Editing a minibinder against the copper chaperone CopZ

The target is CopZ, a copper chaperone from Clostridia. Its binding site combines loops bearing exposed hydrophobic and acidic side chains with part of a neighboring helix.

Target sequence: MKEMGCHCGGGLDQPREVTLKVAGMSCKHCQKAVEDALKNLEGVKDVQINLEQGIVKVKYNPIEVGLQEFKKAIEDAGYEVL

Starting binder, 63 residues: SPEEERDMKEYIALRKEIARKMREVLKKGENKSFEEITKEFEDKREKFEDLFDEMKELWEENN

Co-folded model of the target and the binder:
Amino acid sequence: MKEMGCHCGGGLDQPREVTLKVAGMSCKHCQKAVEDALKNLEGVKDVQINLEQGIVKVKYNPIEVGLQEFKKAIEDAGYEVL
Amino acid sequence: SPEEERDMKEYIALRKEIARKMREVLKKGENKSFEEITKEFEDKREKFEDLFDEMKELWEENN
């Protein structure tokens, strides 16, 4: 159902957004660590973090990267994806 | 655990390989099914079912 673009056909590189809940982010260094870990992943376009709600929004190219990679990166940084 | 780290590295590498093949098929204008594209990776399908399902959905949404 794609009526709004001039872009017809192969949309393998169409960006998507996912919202993750992350435990253990209690300060701004925590936010920076998670942000950097996600931005290092190939295919991640943008990362927005709300520390107070423990919410991480990731904009990404789904053919290059997905949820398992996000979880891994966040867990390697020392935090838990809920 | 070291096994989980190895498996995750394999998962990431496999996604890159499948993505590369998918892009090649589209660039050449070929008419291939996801199964044809991933035939060489069939031996890894059982271990990484989630990845194959995810990439298949992407392929079918765009073809």
């Amino acid at each position: 159902m794609k009526e709004m673009g001039c872009h017809c056909g192969g949309g393998l590189d169409q960006p998507r957004e996912v919202t993750l809940k992350v435990a253990g982010m209690s300060c701004k260094h925590c936010q920076k660590a998670v942000e950097d870990a996600l931005k290092n992943l190939e295919g991640v376009k943008d990362v927005q973090i709300n520390l107070e709600q423990g919410i991480v929004k990731v904009k990404y190219n789904p053919i290059e990267v997905g949820l398992q990679e996000f979880k891994k990166a966040i867990e390697d940084a020392g935090y838990e994806v809920l | 655990s070291p096994e989980e780290e190895r498996d995750m590295k394999e998962y990431i590498a496999l996604r890159k390989e499948i993505a590369r093949k998918m892009r090649e098929v589209l660039k050449k204008g070929e008419n291939k099914s996801f199964e044809e594209i991933t035939k060489e990776f069939e031996d890894k399908r059982e271990k990484f079912e989630d990845l194959f399902d995810e990439m298949k959905e992407l392929w079918e949404e765009n073809n």

The binder's first and fourth helices meet target Leu12, Pro62 and Ile63, with salt bridges around them. All structures and outcomes here come from computational predictions of the interface, not from measurements. Each candidate edits the current lead, initially the starting binder.

The first candidate changes alanine 19 to tryptophan in the first helix, where alanine rests against target Ile63. Predicted affinity is far lower. No reliable binding pose emerges, perhaps because a space suited to a methyl group cannot hold an indole ring.

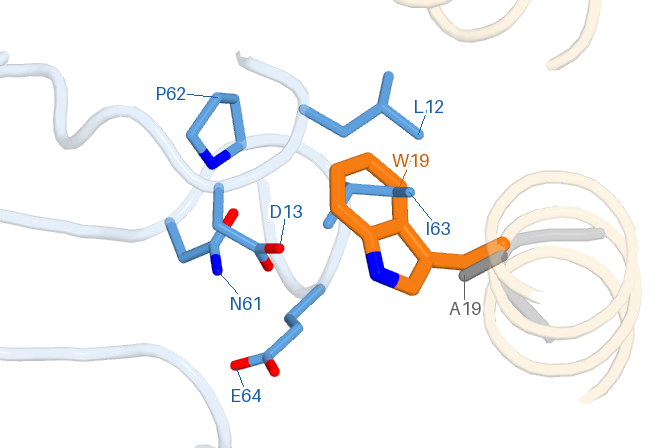
Alanine 19 (gray) to tryptophan (orange), overlaid on the earlier pose, with target Leu12, Pro62 and Ile63 in blue. Only one of the repeated predictions is pictured each time, with dashes for its possible hydrogen bonds; only those that persist from model to model count as bonds in the text.

Next come arginine 23 to threonine and glutamate 61 to glutamine. The arginine forms salt bridges with target Asp13 and Glu64 and touches Ile63, while the glutamate pairs with target Arg16. Together the edits are expected to hurt. Threonine only grazes target Leu12 and Ile63, and glutamine hydrogen bonds to Arg16. The lost charge pairs probably matter, though neither edit is isolated.

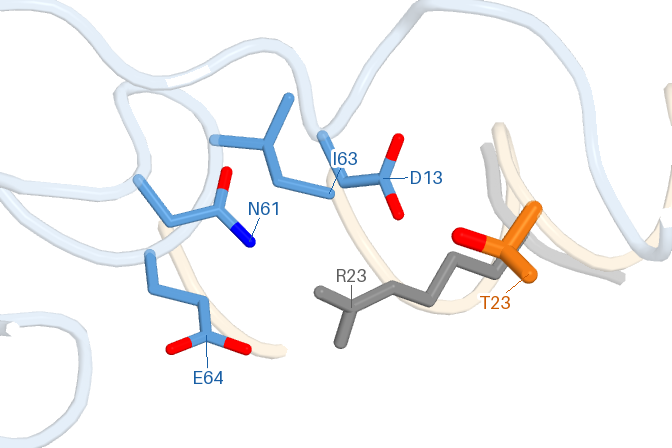
Arginine 23 to threonine, beside target Asp13, Ile63 and Glu64.

Another candidate changes that same salt-bridging arginine 23 to lysine, along with tryptophan 59 to phenylalanine, where the tryptophan contacts target Leu12. It is predicted to bind more weakly. Lysine keeps only the contact with target Ile63, and the smaller ring loses Leu12; either loss could contribute.

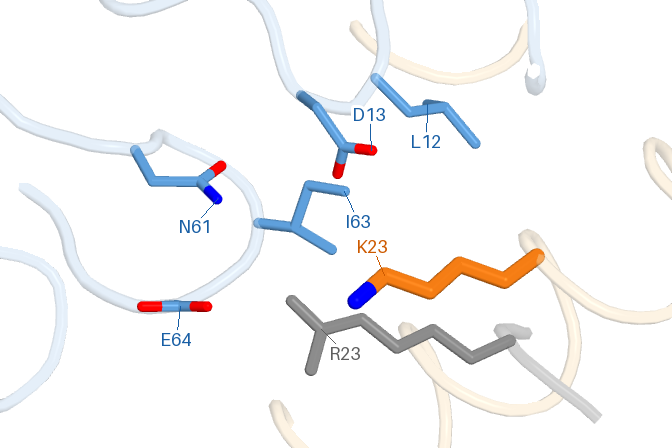
Arginine 23 to lysine, near target Asp13, Ile63 and Glu64.

Tyrosine 11 to tryptophan is paired with isoleucine 12 to leucine. The tyrosine lies against target Gln68 and Glu69, and the isoleucine skims Glu69. The pair is predicted to be neutral. Tryptophan retains the packing and hydrogen bonds to Glu69, which leucine also contacts, so added contacts do not guarantee a gain.

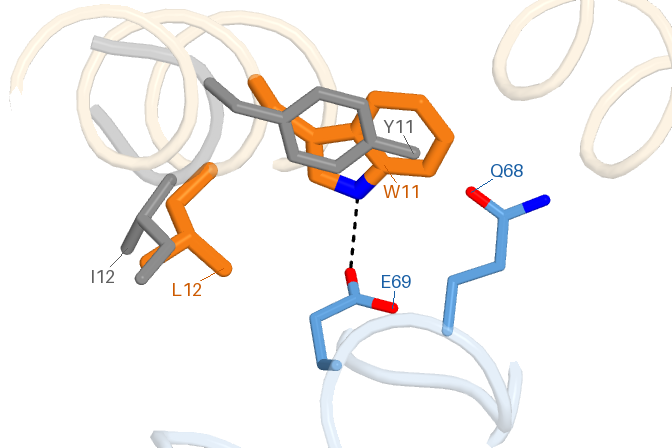
Tyrosine 11 to tryptophan and isoleucine 12 to leucine, with target Gln68 and Glu69.

In the fourth helix, glutamate 54 to asparagine replaces a residue that brushes target Pro62, Val65 and Gly66. Predicted affinity is about the same. Asparagine makes no lasting contact, suggesting those light touches contribute little.

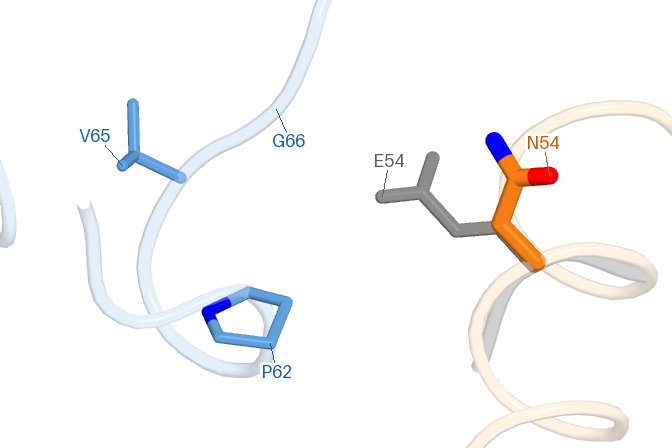
Glutamate 54 to asparagine, near target Pro62, Val65 and Gly66.

Farther along that helix, glutamate 61 to isoleucine replaces the partner of target Arg16. The computed effect is neutral. Isoleucine only grazes target Gly11 and Arg16, so the salt bridge seems dispensable, as exposed charge pairs often are.

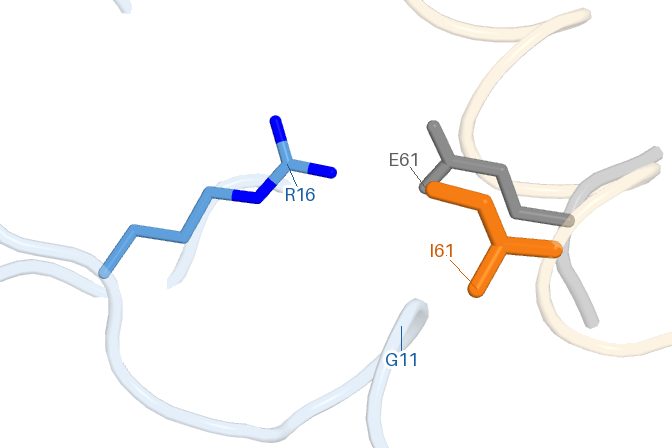
Glutamate 61 to isoleucine, with target Gly11 and Arg16.

Tyrosine 11 to tryptophan now appears alone, at the position facing target Gln68 and Glu69. Predicted affinity is higher, and this becomes the current lead. The broader ring keeps both contacts and adds a hydrogen bond to Glu69, plausibly through its indole NH. The leucine edit apparently offsets this benefit in the earlier pair, though the contacts do not show how.

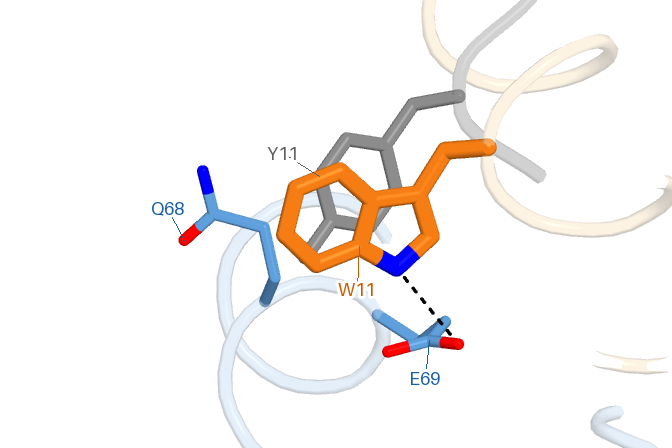
Tyrosine 11 to tryptophan, against target Gln68 and Glu69.

Leucine 26 to methionine alters a first-helix contact with target Leu12. The edit is computed to be favorable and is carried forward. Methionine touches the same residue, so the contacts leave the gain unexplained; its longer, flexible chain may simply fit better.

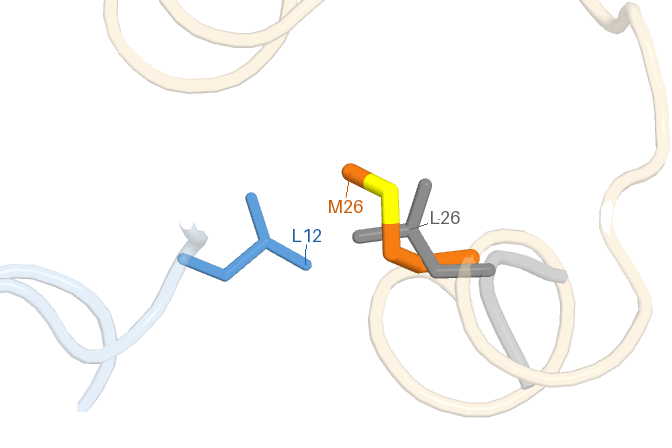
Leucine 26 to methionine beside target Leu12, with the old binder overlaid on the new pose.

Arginine 15 to histidine changes a residue that hydrogen bonds to the backbone of target Pro62, lies along Ile63, Glu64 and Val65, and pairs with Glu69. This is predicted to be strongly deleterious. Histidine keeps the backbone bond and Val65 contact but loses the salt bridge. The pose shifts, breaking the links from binder Glu5 to target Lys72 and the hydrogen bond from binder Trp11 to target Glu69. A short, mostly neutral ring probably cannot tie the target's loop and helix together.

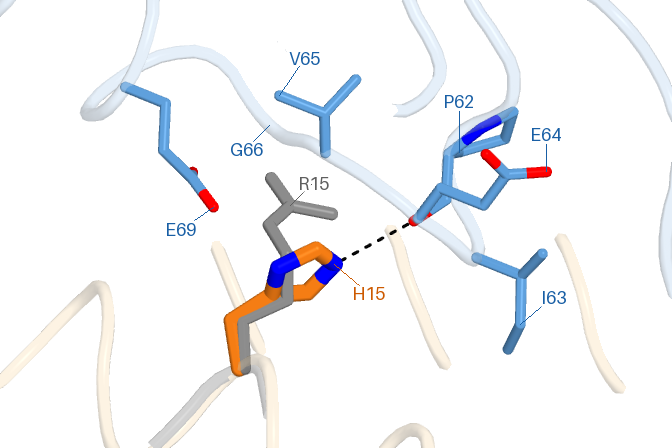
Arginine 15 to histidine near target Pro62, Val65 and Glu69, with the old binder overlaid on the new pose.

Arginine 23 to lysine is then tried alone, where arginine engages target Asp13, Glu64 and Ile63. Predicted affinity is lower. Only the Ile63 contact survives, suggesting that positive charge is insufficient without arginine's reach and branched guanidinium group.

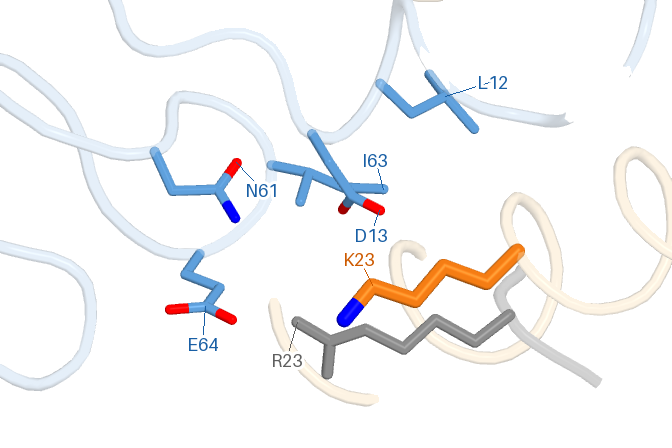
Arginine 23 to lysine, with target Asp13, Ile63 and Glu64.

Arginine 23 to methionine puts a hydrophobic chain in place of those same salt bridges. This is computed to be unfavorable. Methionine touches target Gly9, Leu12 and Ile63, while binder Met55 loses Ile63. The new packing apparently cannot replace the charge pairing.

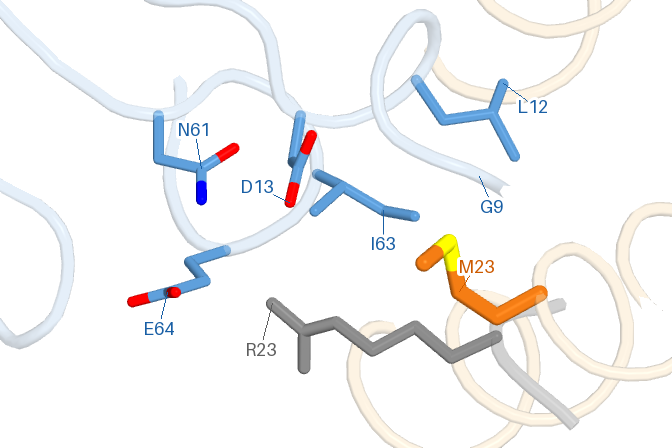
Arginine 23 to methionine, among target Gly9, Leu12, Asp13, Ile63 and Glu64.

Methionine 8 to arginine comes with methionine 22 to isoleucine. The former rests on target Lys72, and the latter spans target Leu12 and Ile63. The candidate is predicted to bind much more weakly. Arginine keeps Lys72 and gains a salt bridge to target Glu75, but isoleucine loses Leu12. Binder Glu5 also loses its salt bridge, and binder Arg23 its Ile63 contact. Either edit could be responsible.

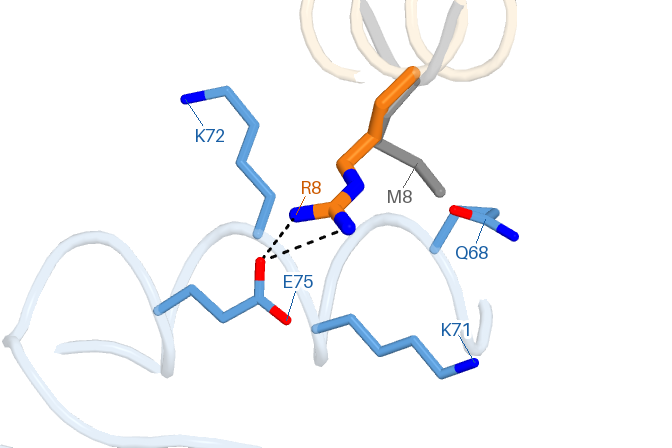
Methionine 8 to arginine near target Lys72 and Glu75, with the old binder overlaid on the new pose.

Glutamate 54 to histidine revisits the light contact with target Pro62, Val65 and Gly66. It is expected to hurt badly, and the model finds no dependable pose. Since asparagine is tolerated, the ring's bulk or shape is a likelier cause than lost charge, but that remains a guess.

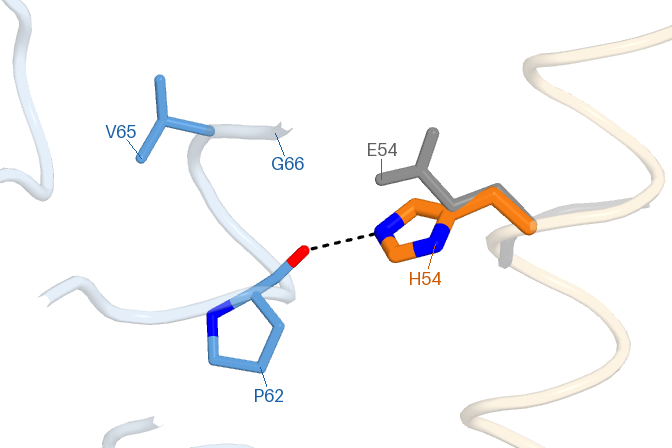
Glutamate 54 to histidine, with target Pro62, Val65 and Gly66.

Methionine 22 to tryptophan enlarges the side chain lying across target Leu12 and Ile63. Predicted affinity is much lower. Both contacts persist, but binder Trp59 loses Leu12, even as binder Met8 and Ile12 gain contacts on the target helix. The large ring may disturb the surrounding packing.

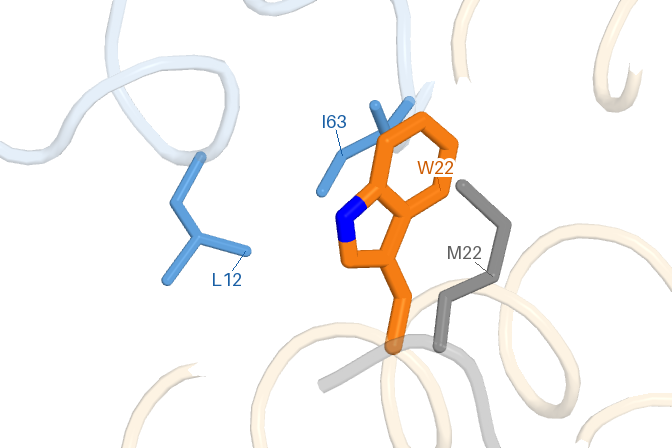
Methionine 22 to tryptophan, against target Leu12 and Ile63.

Arginine 15 to lysine replaces the residue joining the target's Pro62 loop to Glu69. The edit is predicted to be deleterious. Lysine keeps the Glu69 salt bridge and Glu64 contact, but loses the backbone hydrogen bond and the packing with Ile63 and Val65. Histidine and lysine each seem to do only part of arginine's job.

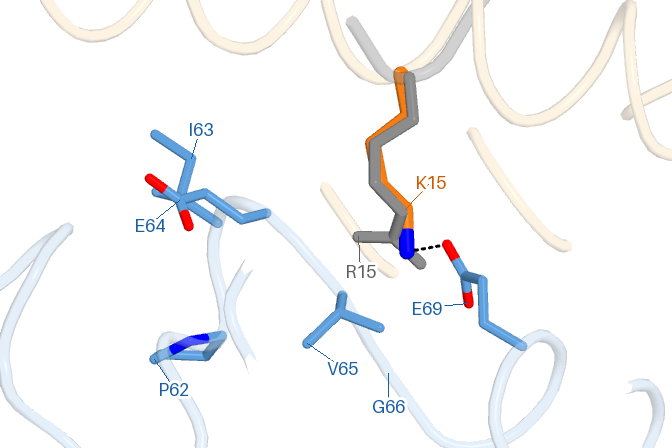
Arginine 15 to lysine, near target Pro62, Glu64 and Glu69.

Methionine 22 to glycine and glutamate 61 to valine together alter the packing against target Leu12 and Ile63 and the salt bridge to target Arg16. The computed result is strongly unfavorable. Glycine scarcely reaches Leu12, valine has no stable contact, and binder Arg23 loses Ile63. Given the tolerance for isoleucine at 61, glycine is the likelier cause, as it removes packing and tends to destabilize helices.

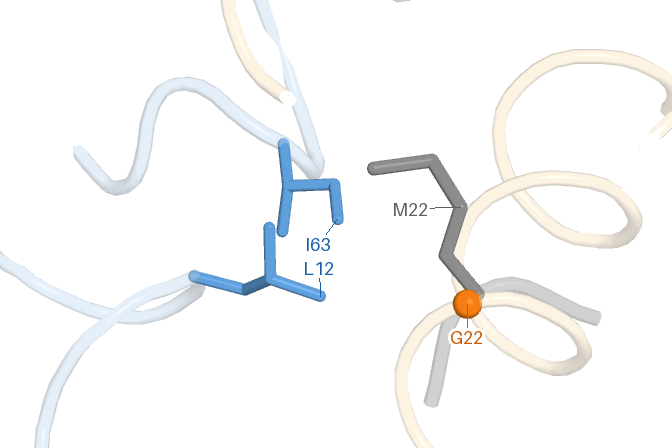
Methionine 22 to glycine, beside target Leu12 and Ile63.

Glutamate 5 to aspartate is combined with lysine 32 to isoleucine. The glutamate pairs with target Lys72 near the like-charged Asp76, while the lysine sits in a loop without steady target contact. The pair is expected to help, and both edits join the current lead. Aspartate keeps the same neighbors and isoleucine gains none, but binder Met8 now touches target Glu69 and binder Met26 reaches target Gly9. A subtle repositioning may explain the gain, which cannot be assigned to either edit.

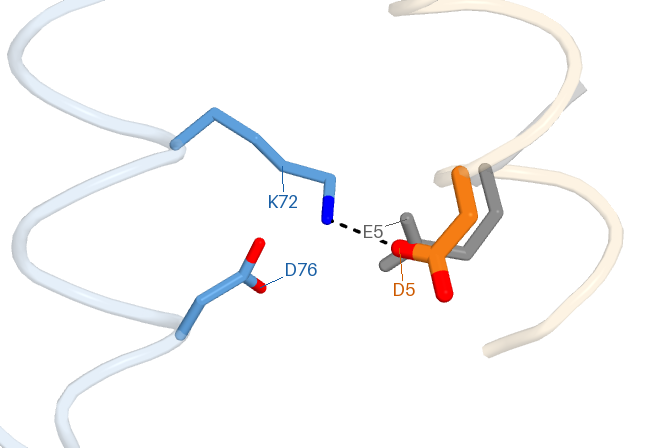
Glutamate 5 to aspartate, with target Lys72 and Asp76.

Glutamate 61 to aspartate shortens the partner of target Arg16. Predicted affinity is essentially unchanged. The salt bridge persists, and binder Met26 loses target Gly9 at no apparent cost.

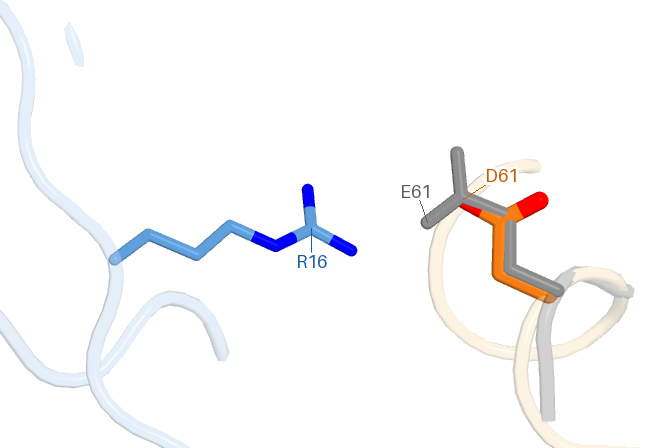
Glutamate 61 to aspartate, beside target Arg16.

Glutamate 4 to alanine comes with lysine 16 to arginine. The glutamate brushes target Lys72, and the lysine pairs with target Glu42. The combination is predicted to be neutral. Both replacements preserve those interactions, which probably explains the result despite an added contact between binder Ile12 and target Glu69.

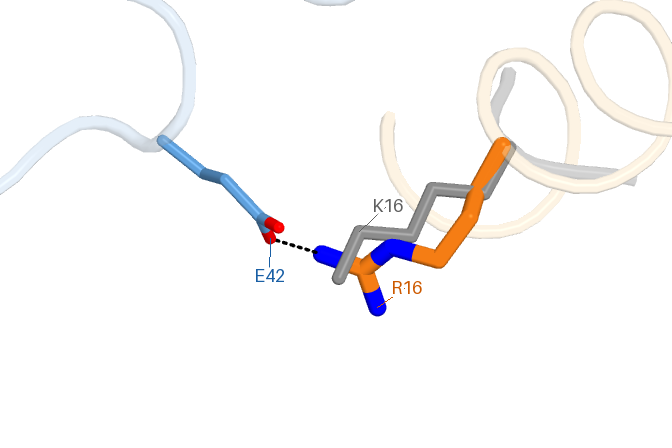
Lysine 16 to arginine, beside target Glu42.

The best design carries glutamate 5 to aspartate, tyrosine 11 to tryptophan, leucine 26 to methionine and lysine 32 to isoleucine. Its interface is confidently modelled, and its predicted affinity is far higher than the starting binder's.

Final sequence: SPEEDRDMKEWIALRKEIARKMREVMKKGENISFEEITKEFEDKREKFEDLFDEMKELWEENN

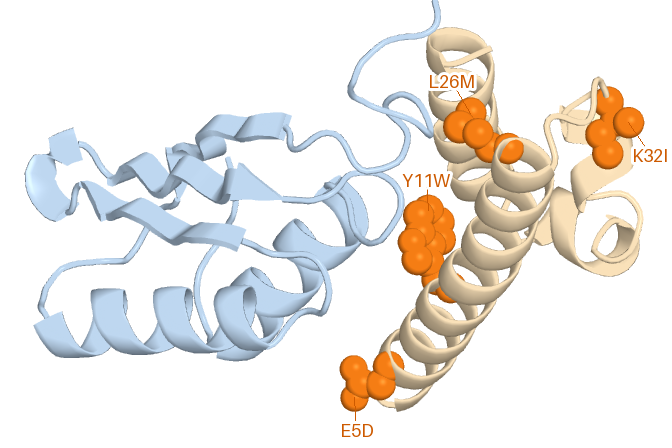
The final complex, with the target pale blue, the binder pale orange and side chains that differ from the start as orange spheres.

Against this target, the predictions favor arginine at binder positions 15 and 23: one joins the target's Pro62 backbone to Glu69, and the other pairs with target Asp13 and Glu64. Even lysine falls short at both. Around target Leu12 and Ile63 they favor closely fitted hydrophobic residues, with a small alanine at binder position 19 and flexible methionines at 22 and 26. Tryptophan at 11 suits target Gln68 and Glu69 by combining packing with a hydrogen bond, while aspartate at 5 and isoleucine at 32 are supported only as a pair. Binder position 61 appears tolerant. The predictions argue against tryptophan at 19 or 22, histidine at 54 and, less directly, shortening the side chain at 22.